A phenylalanine in a short loop between helices, with an isoleucine beside it, marks the site studied here on an HPt domain-containing protein from Bacteroidota. The binder is a nanobody, and both chains are numbered sequentially, without an antibody numbering scheme. All structures are models, and whether an edit strengthens, weakens or maintains binding is decided by computation, not measurement.

Target sequence: MVDRNNFRETYQIFDQDVIIEIINIYIDEYPEKLEKLARNIQERDLKSLRFNVHNLKGVLSNFSAPEAFEMIRNFEKMVVDLLEGNIQDLDETVFENQLSEIKTAVIKVGEELKTIKQEMEKGEFNFHPNG

Starting nanobody: QVQLVESGGGLVQAGGSLRLSCAASGSTLSDSDLGWYRQAPGKERELVAAIIPLPGKTYYADSVKGRFTISRDNAKNTVYLQMNSLKPEDTAVYYCAAVIHELFKAYWGQGTQVTVSS

The two are predicted to dock like this:
């Protein structure tokens, strides 16, 4: 999920302890963010769903995970289309299936980030590699 | 094409202030991670300030804390660096940088010169 070379290249503009901090926040918070999405679907609260999926997309975008980002972006587009009347019915099965795929991707990104964080703490994931 | 263009540099007396601007075109900065770097003659480029909008973190180098403020104006697609209490050691070329999340890539401006005279 995480493109490690891209992550190293694009996020070298930050200090390592900043990157570790945002990884920790992601890992600690993503279970509740996913639970909010599930609850918004069950309650048909589309305005909250739009807000919460946009927030998850923004948080995830820090980690060079293009597949996971695209899944969430496509889900957000579907929610926006429903809110704007471009599609008329919430097909709860479609939303639940897509959310299930997003959950799997979000968890996998979290596990890969745990590995990257451990490497950073050991000095084995350098943002400024020697030539 | 994504482009970042810095402005607002110049010559200023020690103790003075400058505001640097970085205008983006070809992409929106609203969710982008943003930073300012500087490079003095004969030195390595160093990070000065950064914004990570989600989860909402701001970073400053120790040498500029309390004197410099990074901010952005999403309506103008512009990031700023307010530099107060300037010192001769702040003399450098200042570069704007952005990570554009949809492109998964960092972009750099061409730089603006700041010169602080005693």
């Amino acid at each position: 999920m995480v493109d490690r070379n891209n992550f190293r290249e694009t996020y070298q503009i930050f200090d390592q302890d900043v990157i570790i901090e945002i990884i920790n926040i992601y890992i600690d918070e993503y279970p509740e963010k996913l639970e909010k999405l599930a609850r918004n679907i069950q309650e048909r609260d589309l305005k909250s769903l739009r807000f919460n999926v946009h927030n998850l997309k923004g948080v995830l975008s820090n980690f060079s995970a293009p597949e996971a980002f695209e899944m969430i972006r496509n889900f957000e587009k579907m929610v926006v289309d429903l809110l704007e009347g471009n599609i008329q019915d919430l097909d709860e099965t479609v939303f639940e299936n897509q959310l299930s795929e997003i959950k799997t991707a979000v968890i996998k990104v979290g596990e890969e980030l745990k590995t990257i964080k451990q490497e950073m703490e050991k000095g084995e994931f350098n943002f400024h590699p020697n030539g | 094409q994504v482009q970042l263009v810095e402005s607002g540099g110049g010559l200023v007396q020690a103790g003075g202030s400058l505001r640097l601007s970085c205008a983006a075109s070809g992409s929106t900065l609203s969710d982008s991670d943003l930073g300012w770097y500087r490079q003095a003659p004969g030195k390595e480029r160093e990070l000065v300030a950064a914004i990570i909008p989600l989860p909402g973190k701001t970073y400053y180098a120790d040498s500029v804390k309390g004197r410099f403020t990074i901010s952005r104006d999403n309506a103008k697609n512009t990031v700023y660096l307010q530099m107060n209490s300037l010192k001769p050691e702040d003399t450098a070329v200042y570069y704007c940088a952005a990570v554009i999340h949809e492109l998964f890539k960092a972009y750099w401006g061409q730089g603006t010169q700041v010169t602080v005279s005693s």

In the starting model, that phenylalanine, target Phe14, meets binder Asp33, Ala50 and Ile52, while target Ile13 meets binder Tyr37, Val99 and Trp108. CDR2 lies along the target helix bearing Val18, Glu21, Ile22 and Ile25, and CDR3 reaches the stretch from Ser61 to Phe69. Each trial edits the best design so far, called the parent.

The first trial changes Tyr59 to Asn in CDR2, and predicted affinity decreases sharply. The tyrosine rests against target Val18, whereas the variant cannot be placed reliably on the target. A short, polar amide is probably a poor substitute for a ring covering a hydrophobic side chain.

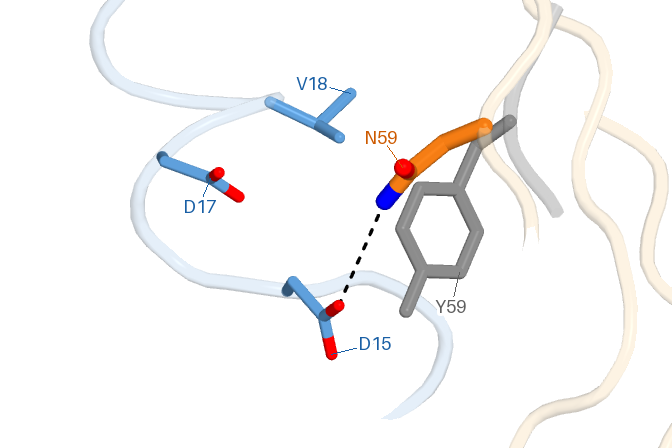
Tyr59 to Asn near target Asp15, Asp17 and Val18, with the old side chain gray, the new one orange and target residues blue, as in all close-ups. Each close-up shows one of several predicted models, with close polar atoms joined by dashes; only those that persist from model to model count as bonds in the text.

Ala50 to Ile, also in CDR2, is predicted to be strongly deleterious. The alanine's methyl group sits against target Phe14, and with isoleucine no dependable binding mode emerges. There may be too little room beside the ring for a side chain this large.

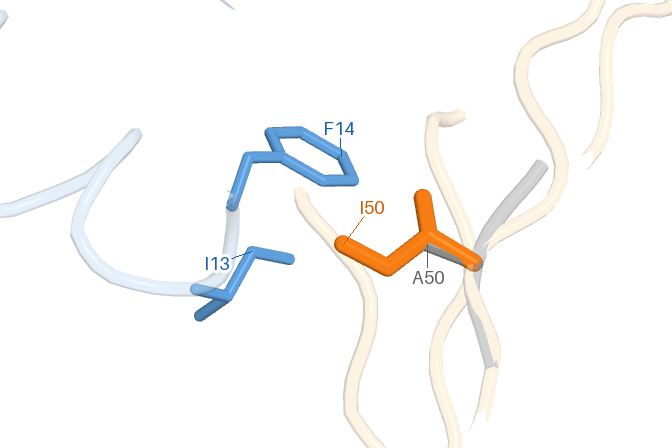
Ala50 to Ile beside target Ile13 and Phe14, with the variant laid onto the parent's pose.

With Pro53 to Val, the nanobody is expected to be a weaker binder. Neither residue at this CDR2 position keeps in touch with the target. Elsewhere, binder Ile52 gains target Val18, and the backbone of binder Phe104 gains a hydrogen bond to target Thr10, so the contacts do not explain the decline.

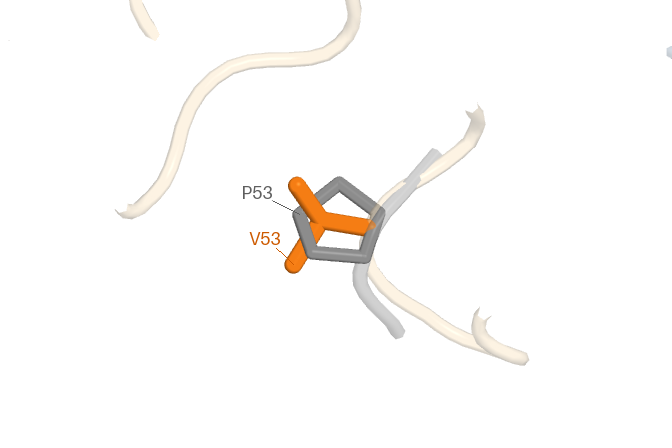
Pro53 to Val, with no target residue close enough to be drawn.

The next trial pairs Ile52 to Val in CDR2 with Val99 to Ile in CDR3, and predicted affinity decreases. Position 52 retains target Phe14 and Ile22, while position 99 keeps Ile13 but exchanges Tyr11 for Thr10. Binder His101 loses its hydrogen bonds to target Tyr11 and Asn62, a plausible cost that cannot be assigned to either edit.

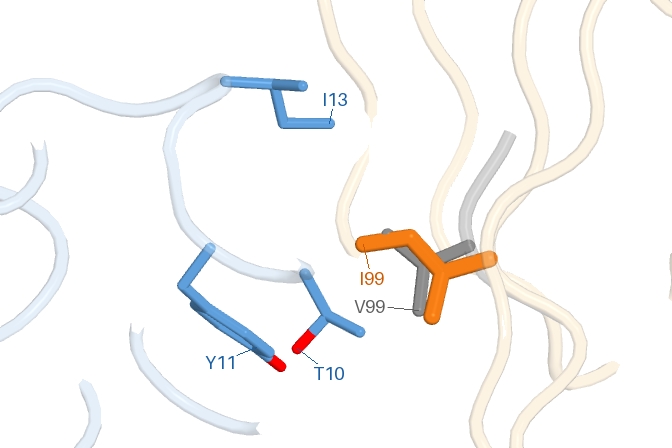
Val99 to Ile among target Thr10, Tyr11 and Ile13.

Combining Asp33 to Ser, Leu34 to Tyr, Tyr59 to Ala and Glu102 to Gly is expected to give a much weaker binder. In the parent, Asp33 in CDR1 hydrogen-bonds to target Tyr11 and touches Phe14, which Leu34 only grazes. Tyr59 covers target Val18, and Glu102 in CDR3 lies against Phe69. The variant has no well-defined pose, perhaps because several contacting side chains are shortened at once.

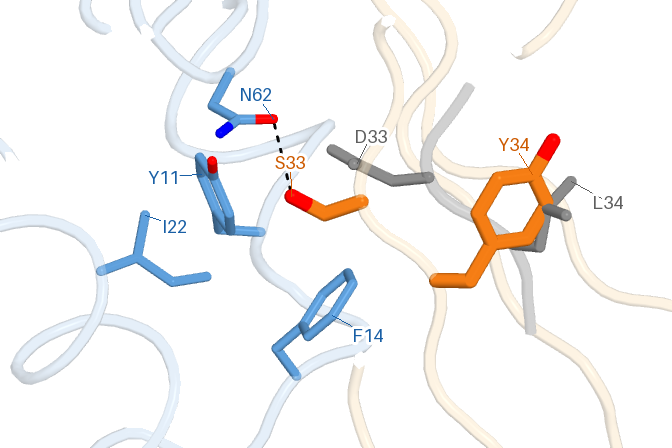
Asp33 to Ser and Leu34 to Tyr near target Tyr11, Phe14, Ile22 and Asn62.

Tyr59 to Gly, on its own, is predicted to be deleterious. The contact with target Val18 gives way to a faint brush with Ile13 and Phe14, and the nanobody shifts. Binder Lys57 now meets Val18, Tyr60 forms a backbone hydrogen bond with target Ile13, and Lys65 makes a salt bridge with target Asp15. However, binder Asp33 loses Tyr11 and Phe14, and Tyr37 loses its hydrogen bond to the Ile13 backbone. The ring at 59 therefore seems to help hold the original orientation.

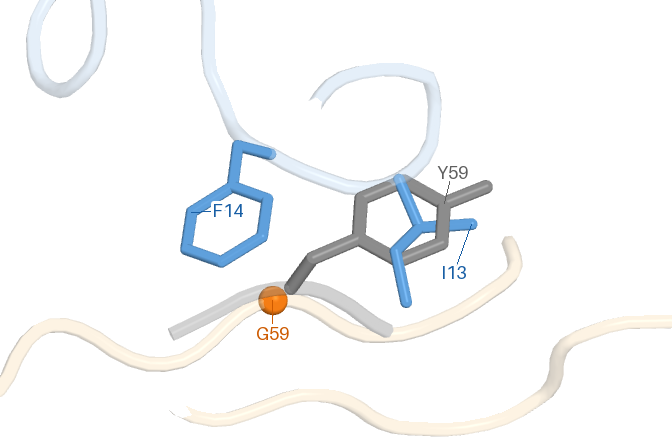
Tyr59 to Gly near target Ile13 and Phe14, with the parent laid onto the variant's pose.

When Asp31 to Tyr, Ala50 to Met, Ile51 to Leu and Ala106 to Thr are made together, predicted affinity decreases steeply. In the parent, Asp31 in CDR1 skims target His54, Ile51 has no lasting contact, Ala50 meets Phe14, and Ala106 in CDR3 meets Thr10. The variant's placement is uncertain. Crowding by methionine would agree with the isoleucine result at 50, although this trial does not isolate it.

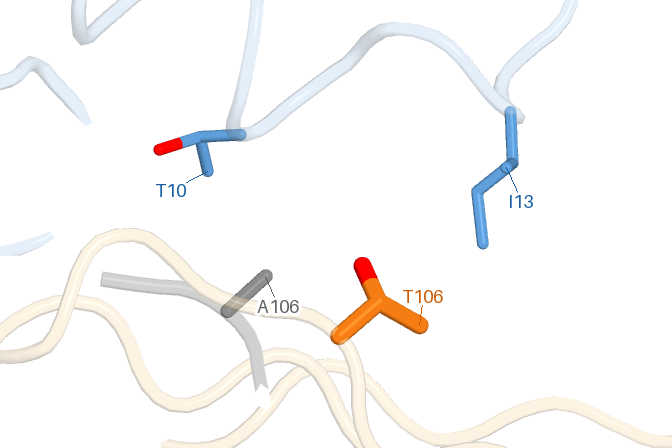
Ala106 to Thr beside target Thr10 and Ile13.

Phe104 to Leu in CDR3 yields what is expected to be a weaker binder. The backbone keeps its hydrogen bond to target Asn6 and adds one to Thr10, but the side chain no longer lies against Ser64, Pro66 and Phe69. A broad, flat ring apparently fits this proline and aromatic surface better than a branched aliphatic group.

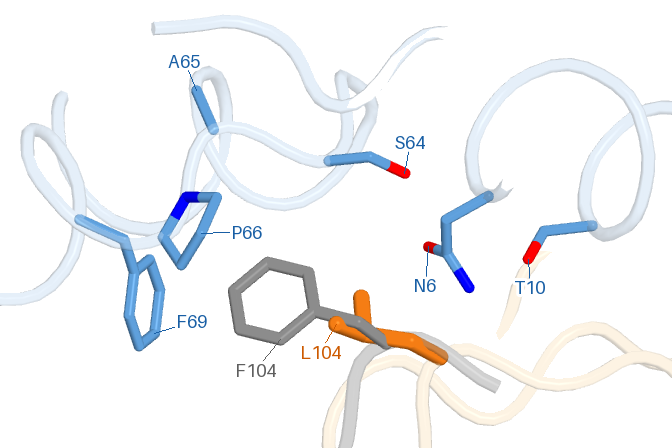
Phe104 to Leu with target Asn6, Thr10, Ser64, Ala65, Pro66 and Phe69.

Ile52 to Leu with Pro55 to Asn, both in CDR2, is predicted to be deleterious. Leu52 keeps target Phe14 but trades Ile22 for Val18, and Asn55 keeps Ile25 while also giving up Ile22. Binder Leu54 loses target Gly58 and its backbone hydrogen bond to Asn62, and binder Val99 loses Tyr11, although His101 settles against Asn62. Uncovering the hydrophobic Ile22 may be part of the cost.

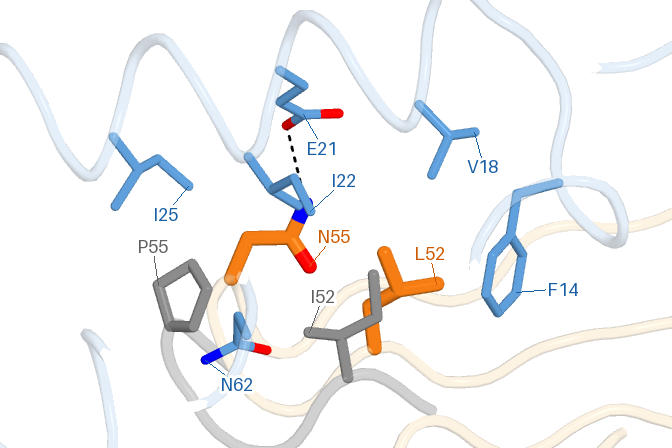
Ile52 to Leu and Pro55 to Asn with target Phe14, Val18, Glu21, Ile22, Ile25 and Asn62.

The following trial combines Pro53 to Val, Pro55 to Val, Val99 to Ile and Ala106 to Leu, and predicted affinity increases. Val53 stays clear of the target, while Val55 adds target Glu21 to Ile22 and Ile25. Ile99 spans target Thr10, Tyr11, Ile13 and Phe14, and Leu106 moves from Thr10 to Gln12 and Ile13. Binder Ile52 gains Val18, and Leu54 leaves Gly58 while gaining Ile25 and Asn62. Wider nonpolar contact seems to outweigh the loss of hydrogen bonds from binder Asp33 to Tyr11 and from the Leu54 backbone to Asn62. No single edit earns the credit, particularly as Val53 and Ile99 both appeared in less favorable variants. This design becomes the parent.

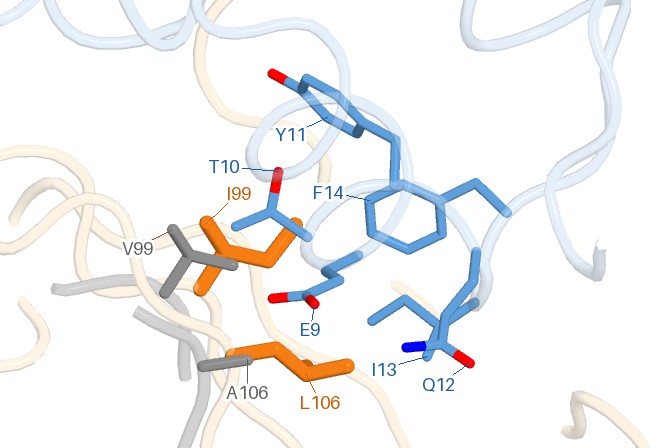
Val99 to Ile and Ala106 to Leu along the target stretch from Glu9 to Phe14.

Leu54 to Met in CDR2 is predicted to be neutral, so leucine stays. Both side chains touch target Ile25, Asn62 and Phe63, with methionine exchanging Val59 for Ile22 and Tyr26. This largely hydrophobic recess appears to accept either residue.

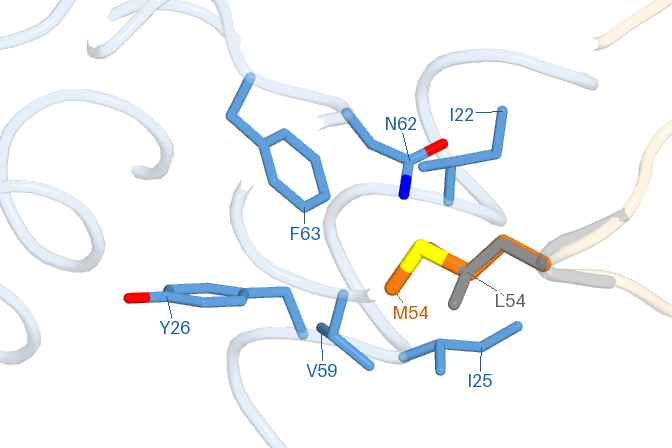
Leu54 to Met among target Ile22, Ile25, Tyr26, Val59, Asn62 and Phe63.

A much weaker binder is expected from Phe104 to Lys together with Leu106 to Tyr. In the parent, Phe104 covers target Ser64, Ala65, Pro66 and Phe69, and Leu106 meets Gln12 and Ile13. The variant has no reliable pose. Placing a charge on the surface the ring occupied is a likely liability, though the bulkier tyrosine may contribute.

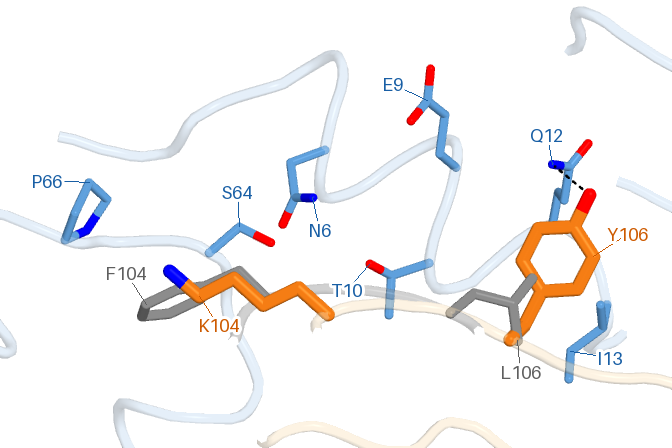
Phe104 to Lys and Leu106 to Tyr near target Asn6, Thr10, Gln12, Ile13, Ser64 and Pro66.

Leu34 to Val with Ala50 to Thr is predicted to be beneficial, and both edits are carried forward. Position 34 has no steady target contact before or after, and position 50 only brushes target Phe14 with either residue. The contacts leave the gain unexplained, but threonine is evidently tolerated at 50 in this background.

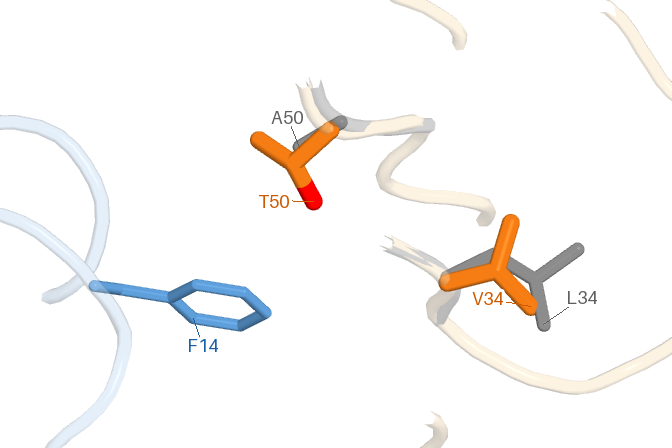
Ala50 to Thr and Leu34 to Val near target Phe14.

Ile52 to Val, now made alone, increases predicted affinity and passes into the parent. Valine touches the same target residues, Phe14, Val18 and Ile22, so the contacts offer no direct explanation. The smaller side chain may fit more easily among its altered neighbors. Since the same edit belonged to an unfavorable pair earlier, its value may depend on context.

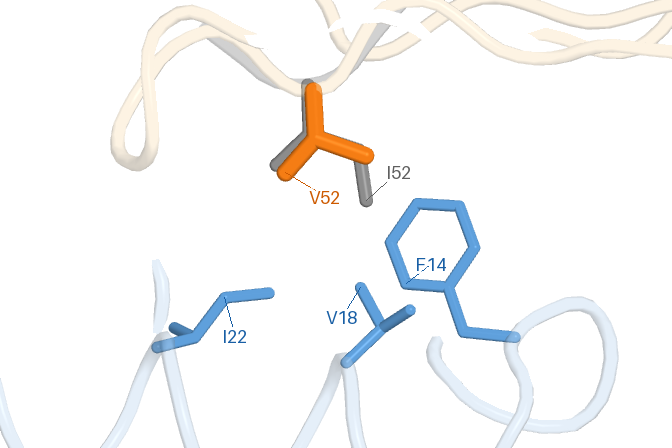
Ile52 to Val against target Phe14, Val18 and Ile22.

With Leu54 to Val, Val55 to Ile, Ala97 to Phe and Leu106 to Phe, predicted affinity decreases greatly. Val54 keeps target Asn62 and gains Ile22 but loses Ile25, Val59 and Phe63, while Ile55 adds Ile22. In CDR3, Phe97 presses on target Ile13 and Phe14, where alanine scarcely reached Ile13, and Phe106 keeps Ile13 but loses Gln12. Binder Asp33, Val52 and Ile99 lose Phe14, Val18 and Ile13, respectively. The new rings may crowd the target loop while valine underfills the recess, but these effects cannot be separated.

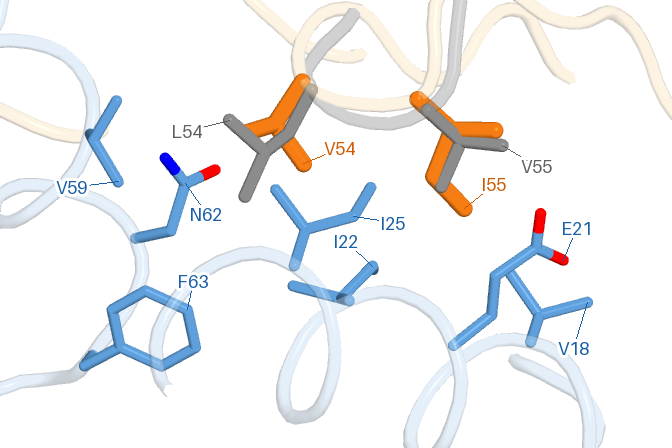
Leu54 to Val and Val55 to Ile with target Val18, Glu21, Ile22, Ile25, Val59, Asn62 and Phe63.

The best design overall thus carries Val34, Thr50, Val52, Val53, Val55, Ile99 and Leu106. Its interface is modelled with confidence, and it is expected to be a much stronger binder than the starting nanobody.

Final nanobody: QVQLVESGGGLVQAGGSLRLSCAASGSTLSDSDVGWYRQAPGKERELVATIVVLVGKTYYADSVKGRFTISRDNAKNTVYLQMNSLKPEDTAVYYCAAIIHELFKLYWGQGTQVTVSS

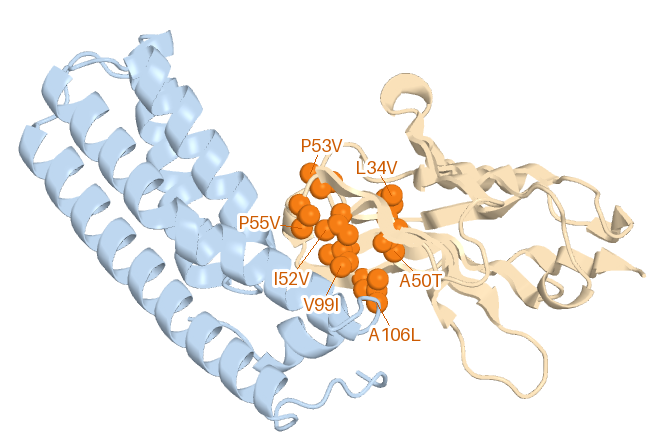
The whole final complex, with the target pale blue, the binder pale orange and side chains that differ from the start shown as orange spheres.

For this target, the predictions favor closely fitted nonpolar contact around Ile13 and Phe14, supplied by binder Ile99, Leu106, Tyr37 and Trp108, with compact residues at 50 and 52. Along the adjacent target helix, they favor tyrosine at 59 over Val18, valine at 55 against Ile25, and leucine or methionine at 54 reaching toward Phe63. Phenylalanine is preferred at 104, against target Pro66 and Phe69. Polar links complete the modelled interface: binder Lys57 and Tyr59 to Glu21, His101 to Asn62, Tyr37 to the Ile13 backbone, and the Phe104 backbone to Asn6. The predictions argue against removing the rings at 59 and 104 or placing a large residue at 50. Less certainly, because these edits came only in combination, they also disfavor asparagine at 55, a shorter side chain at 54, and aromatic bulk at 97 or 106.